The target is a phage tail protein from Microbacterium, or possibly one domain of it. Its site is a set of beta strands rich in serine and threonine, bordered by loops.

Target sequence: MGTTSQAIVSASLDGKSIGIWDTRSGGESTAEISKYRPGGTKQQVVDAGRPDISDVTISRRWTVDRDVDIEKQLRNRVGVGVLTITEQPTDVDGIAFGKPRTWTGRVSSVTAGDVDSNSDDVRMITVTAVVWATA

Starting binder sequence: SIEAFFEFWEKWNQIFGKALEKHEKRMKAKRAKGGGKNAEEEEEEDLQAITKEMDKILDRMYDEMMEEERKKREQQHQ

Backbone model:
């Protein structure tokens, strides 16, 4: 049995693809939905604000041919760049099914660890975005 | 199919990238005019409006992709 059904995580920076990523974490919607009926249900209280969506982090193994330029682009856009992350569910055969999930936010951090030539540690590139929208 | 997903995703990203370029040009023009006090709120509102529109476009493009796959299967049934 090969790689099991998972999701394909794709990302773009300012609408330009930065490829496929290995992991995604975060992006959960939280308790604001449960707080829209204070004191019962007699009327909806004002917009209590935007949904509280946790930061999204994506990571993958860093490679020099692919990621030197991508890391530079990401670092130049910290605080301002618009990161869109798409997660397309797939079945065990890798066939896409269902609508992809998306998150849109601003790049808040970019981390790539130093390679220690005396270590077996794999260098990773990790990007975190503060999300304002998910669908 | 996975190939259909990548074609759809490429097209959607192109549309989003153009919208974001226009957004940045608008925000640079507003800052150059000295609209600085409300510029950050206007920028955030503009980005949220663009994102809402892109979500609607995503839904339409996804539905169109699924309809095209249905039509292909029906034609092969002939």
């Amino acid at each position: 049995m090969g790689t099991t059904s998972q999701a394909i995580v794709s990302a773009s920076l300012d609408g330009k693809s930065i490829g496929i990523w290995d992991t995604r974490s975060g992006g959960e919607s939280t308790a604001e939905i449960s707080k829209y009926r204070p004191g019962g249900t007699k009327q909806q209280v004002v917009d209590a604000g935007r949904p509280d969506i946790s930061d999204v982090t994506i990571s993958r193994r860093w490679t020099v041919d692919r990621d030197v330029d991508i890391e530079k682009q990401l670092r130049n856009r910290v605080g301002v760049g618009v990161l869109t992350i798409t997660e397309q569910p797939t079945d065990v055969d890798g066939i896409a099914f269902g609508k992809p999930r998306t998150w849109t936010g601003r790049v808040s951090s970019v981390t790539a660890g130093d390679v220690d030539s005396n270590s077996d540690d794999v260098r990773m590139i990790t990007v975190t975005a503060v999300v304002w929208a998910t669908a | 199919s996975i190939e259909a997903f990548f074609e759809f995703w490429e097209k959607w990203n192109q549309i989003f990238g153009k919208a974001l370029e226009k957004h940045e040009k608008r925000m640079k023009a507003k800052r150059a005019k000295g609209g600085g006090k409300n510029a950050e709120e206007e920028e955030e509102e503009d980005l949220q409006a663009i994102t809402k529109e892109m979500d609607k476009i995503l839904d339409r493009m996804y539905d169109e992709m699924m309809e095209e796959e249905r039509k292909k299967r029906e034609q092969q049934h002939q």

The 78-residue minibinder meets the site with two helices. Helix 1 runs from the target's I8 past T86 to V82, while helix 2 reaches from the target's W132 to its loop at K99 and P100. All structures and outcomes here are computational predictions, with no experimental check. Each round mutates the reference, meaning the best binder so far.

Round 1 changes F to T at position 5 and W to T at position 9, and is predicted to be damaging. In the reference, these helix 1 rings cover the target's strands, F5 against T86 and Q88, and W9 around S10 and T86, with a hydrogen bond to the latter. The variant cannot be placed reliably, perhaps because threonines are too small to cover this surface.

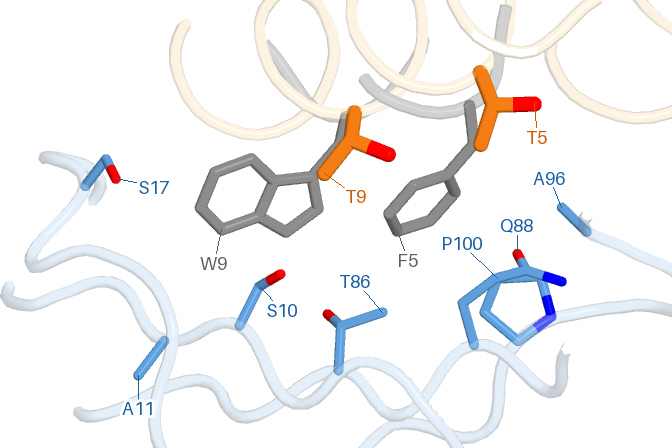
F to T at position 5 and W to T at position 9, overlaid on the reference pose near target S10, T86 and Q88, with old side chains gray, new ones orange and target residues blue. Throughout, dashed lines are the polar contacts of just the one model drawn; the description keeps to bonds found in a majority of the models.

In round 2, E to A at position 24 is predicted to be severely damaging. This helix 1 glutamate lies near the target's like-charged D14 but forms a salt bridge with its R77. Alanine leaves the binding mode uncertain, suggesting that the bridge outweighs any repulsion.

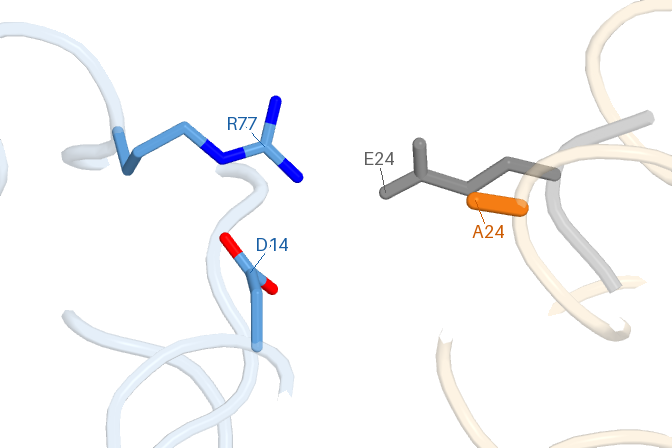
E to A at position 24, beside target D14 and R77.

Round 3 pairs E to T at position 43 with D to Q at position 55, both in helix 2, and is predicted to be tolerated, with little net change. Position 43 loses its salt bridge to target R106, while Q55 turns faint contacts into a hydrogen bond with target T102 and packing against A135. These effects may cancel, and neither mutation is kept.

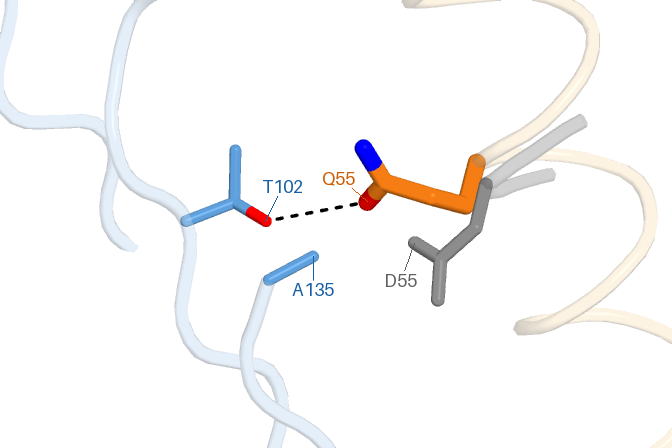
D to Q at position 55, with target T102 and A135.

D to F at position 59, in round 4, is predicted to be advantageous. Helix 2 trades a salt bridge with target K99 for a ring lying on target P100, T102 and A135. Burying these small side chains plausibly gives more than an exposed charge pair does. The binder's Y62 also gains a hydrogen bond to target Q88, though its W9 loses the one to target T86. This variant becomes the reference.

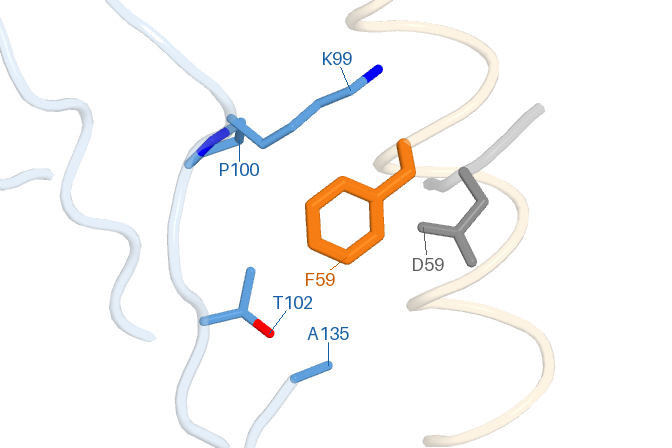
D to F at position 59, among target K99, P100, T102 and A135.

Round 5 combines F to A at position 16 with L to Q at position 47, a pair predicted to be highly damaging. F16 in helix 1 rests on target V82, and L47 in helix 2 on target W132. Without them no dependable complex emerges. Lost hydrophobic packing is the likely cause, but either mutation could be responsible.

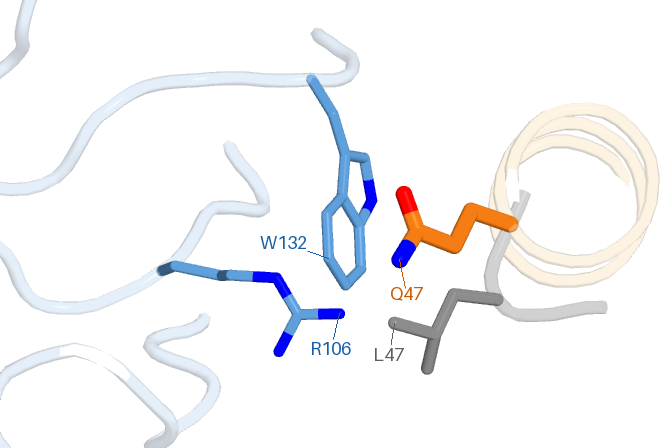
L to Q at position 47, near target R106 and W132.

For round 6, G to Y at position 17 and Y to W at position 62 are predicted to be strongly damaging. The binder's G17 only grazes target D14 and G15, while its Y62 hydrogen bonds to target Q88 and leans on P100. Either larger ring might crowd the interface, although the variant's placement is too uncertain to tell.

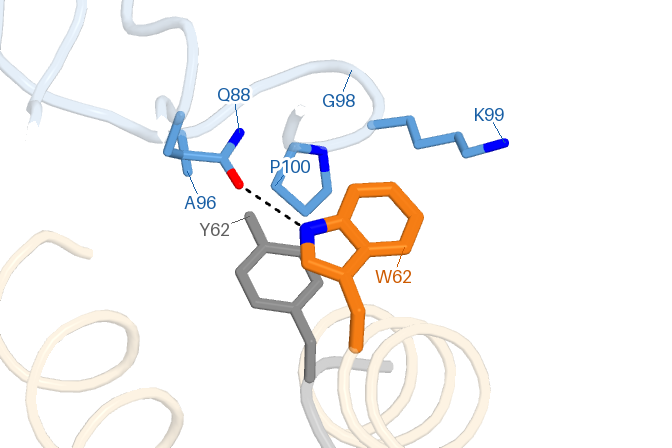
Y to W at position 62, with target Q88, G98 and P100.

Round 7, L to I at position 47, is predicted to be tolerated, leaving the design about level. Isoleucine sits against target W132 as leucine does, so either branching pattern seems to serve. The reference keeps leucine.

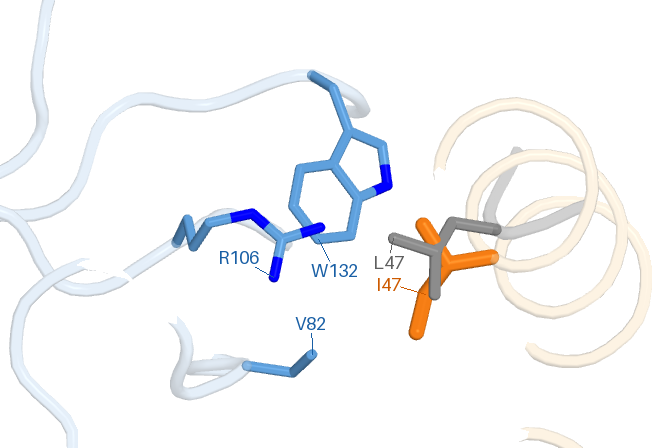
L to I at position 47, near target V82, R106 and W132.

Round 8 makes K to L at position 52 and F to D at position 59, and the result is predicted to be damaging. Position 52 has no lasting target contact either way. Aspartate restores the salt bridge to target K99 but gives up the packing on P100, T102 and A135, which supports the preference for a ring seen in round 4.

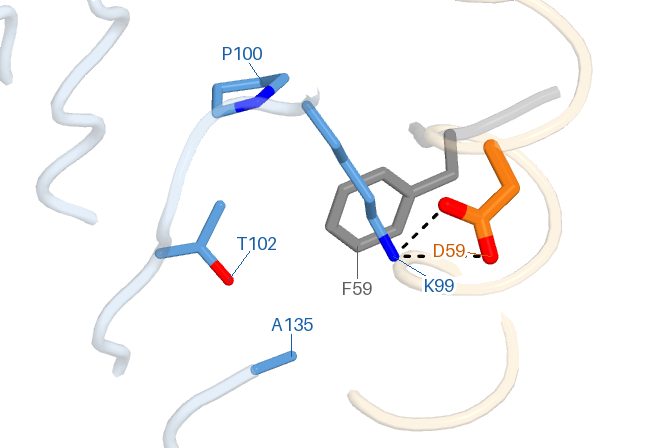
F to D at position 59, among target K99, P100, T102 and A135.

In round 9, G to L at position 17 is predicted to be damaging. Where glycine hardly reaches the target, leucine presses against the target's G15 and K16. The added contact does not itself explain the decline, though a bulky side chain may keep helix 1 from settling near this loop.

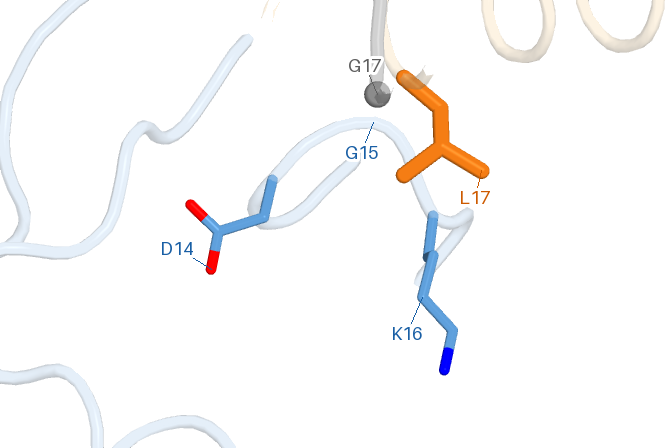
G to L at position 17, facing target D14, G15 and K16.

Round 10 brings I to L at position 2 and Q to K at position 48, together predicted to be advantageous. The binder's L2 touches target I8 more lightly than isoleucine does. Its K48 skims target W132, where glutamine skims both R50 and W132. These contacts offer no clear reason for the gain. Both mutations are carried forward.

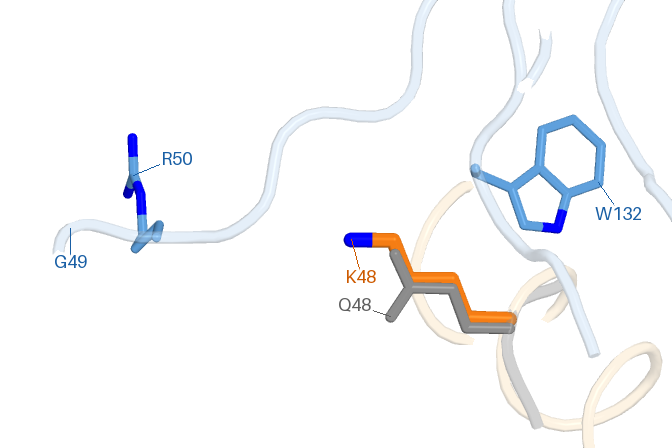
Q to K at position 48, near target G49, R50 and W132.

L to K at position 2 and L to E at position 47, in round 11, are predicted to be very damaging. Charges replace leucines beside target I8 and W132, and the binder has no convincing placement. Losing the firmer contact, on the target's tryptophan, would agree with round 5, but neither round isolates position 47.

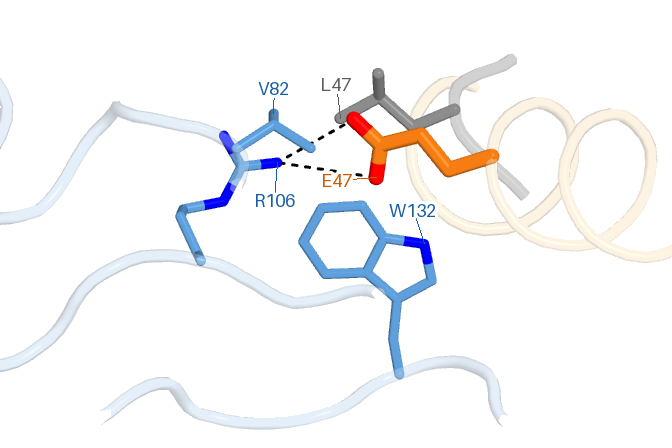
L to E at position 47, near target V82, R106 and W132.

Round 12 changes F to N at position 5 and W to E at position 9, and is predicted to be severely damaging. In the current reference, F5 contacts target S10, while W9 spans target S10, A11, S12 and T86 and hydrogen bonds to S17. The variant has no trustworthy pose, possibly because an amide and a carboxylate are costly to bury here.

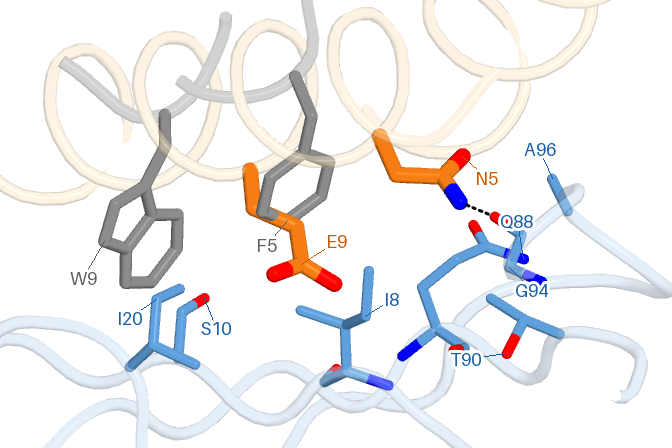
F to N at position 5 and W to E at position 9, with target I8, S10, I20 and Q88.

In round 13, F to Y at position 5 and W to L at position 9 are predicted to be advantageous. The ring at position 5 moves from target S10 to Q88, and leucine retains only target T86 from the tryptophan's broad footprint. The binder's F6 now reaches target I8, and its F16 shifts from target V82 to T84. Helix 1 may seat better with this still largely hydrophobic pair, which joins the reference.

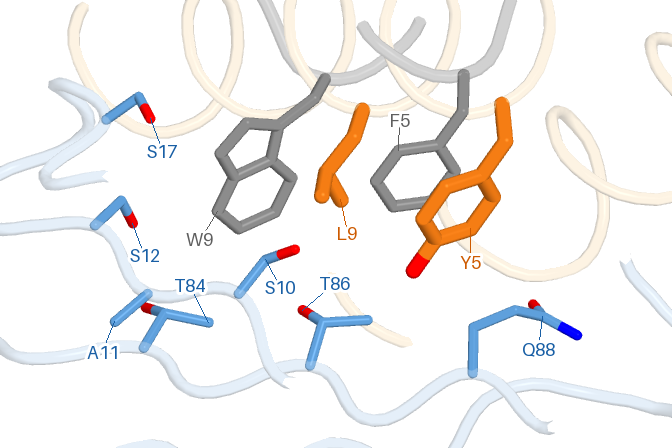
F to Y at position 5 and W to L at position 9, over target S10, T86 and Q88.

Round 14 couples E to D at position 43 with Y to M at position 62, and is predicted to be strongly damaging. D43 forms a salt bridge with target R106, which the glutamate now scarcely meets. Methionine stays on target P100 but loses the tyrosine's packing and hydrogen bonds at target Q88 and the G98 backbone. That loss seems the likelier cause, though the mutations are not tested apart.

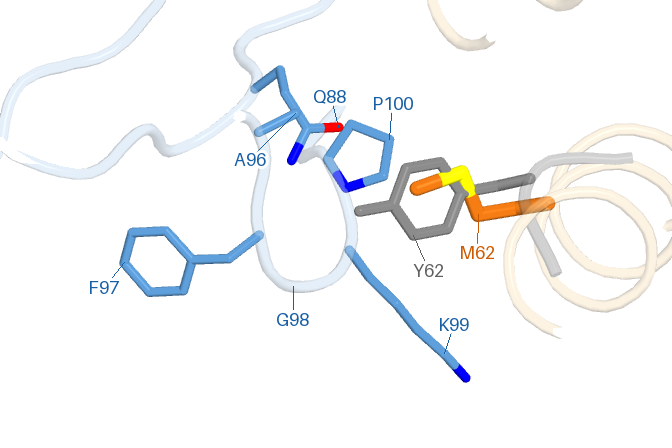
Y to M at position 62, with target Q88, G98 and P100.

Y to S at position 5 and L to S at position 9 make up round 15, predicted to be highly damaging. The side chains covering target Q88 and T86 are cut short, and the binder can no longer be positioned with confidence. As in rounds 1 and 12, a polar pair appears unable to replace that packing, even on a polar surface.

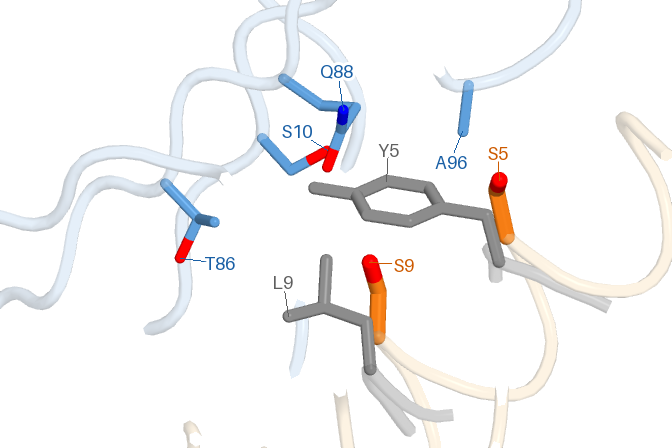
Y to S at position 5 and L to S at position 9, overlaid on the reference pose near target S10, T86 and Q88.

Round 16 introduces L to F at position 58 and Y to H at position 62, a combination predicted to be advantageous. F58 extends the leucine's contact with target T102 to T86 and P100. H62 lets go of target G98 but still hydrogen bonds to Q88 and rests on P100. Elsewhere, the binder's M66 meets target A96, and its L9 leaves target T86. Wider packing with the Q88 bond preserved may explain the gain, and both mutations are kept.

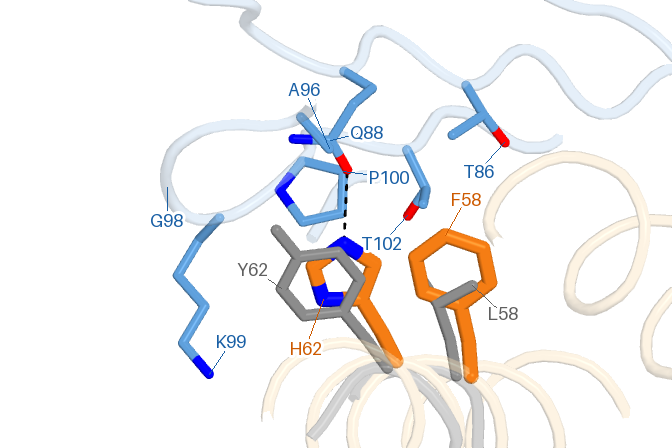
L to F at position 58 and Y to H at position 62, among target T86, Q88, P100 and T102.

The round 16 design is the best overall, predicted to be far better than the start and modelled with a confident interface. It carries L2, Y5, L9, K48, F58, F59 and H62 from rounds 4, 10, 13 and 16.

Final binder sequence: SLEAYFEFLEKWNQIFGKALEKHEKRMKAKRAKGGGKNAEEEEEEDLKAITKEMDKIFFRMHDEMMEEERKKREQQHQ

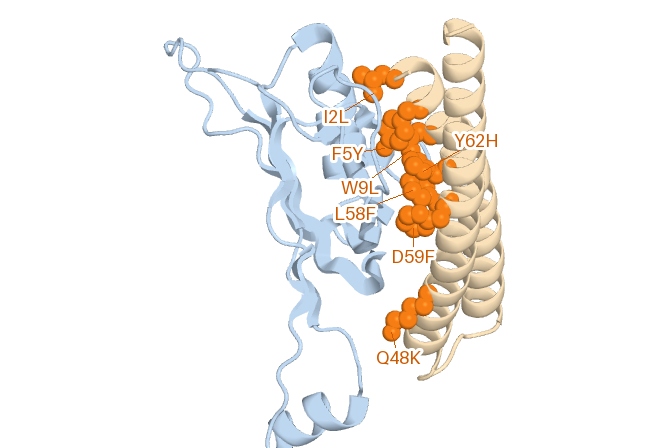
The whole final complex, with the target pale blue, the binder pale orange and side chains that differ from the start as orange spheres.

Against this target, the predictions favor a binder that covers the strands with hydrophobic side chains and adds well-placed hydrogen bonds. On helix 2, that means aromatic rings at positions 58 and 59 around target P100, leucine or isoleucine at 47 against target W132, and tyrosine or histidine at 62 to hydrogen bond with target Q88. On helix 1, they favor an aromatic residue at 5 with a hydrophobic one at 9, glycine over a bulky residue at 17, and glutamate over alanine at 24. The binder's unchanged F6, W12, F16 and L20 complete the packing, while its N13 and T51 hydrogen bond to target S12 and W132 respectively, though none of these is tested alone.

The predictions disfavor small polar or charged pairs at positions 5 and 9, and aspartate in place of the ring at 59. On the evidence of paired mutations only, they also weigh against polar or charged residues at 47 and tryptophan or methionine at 62.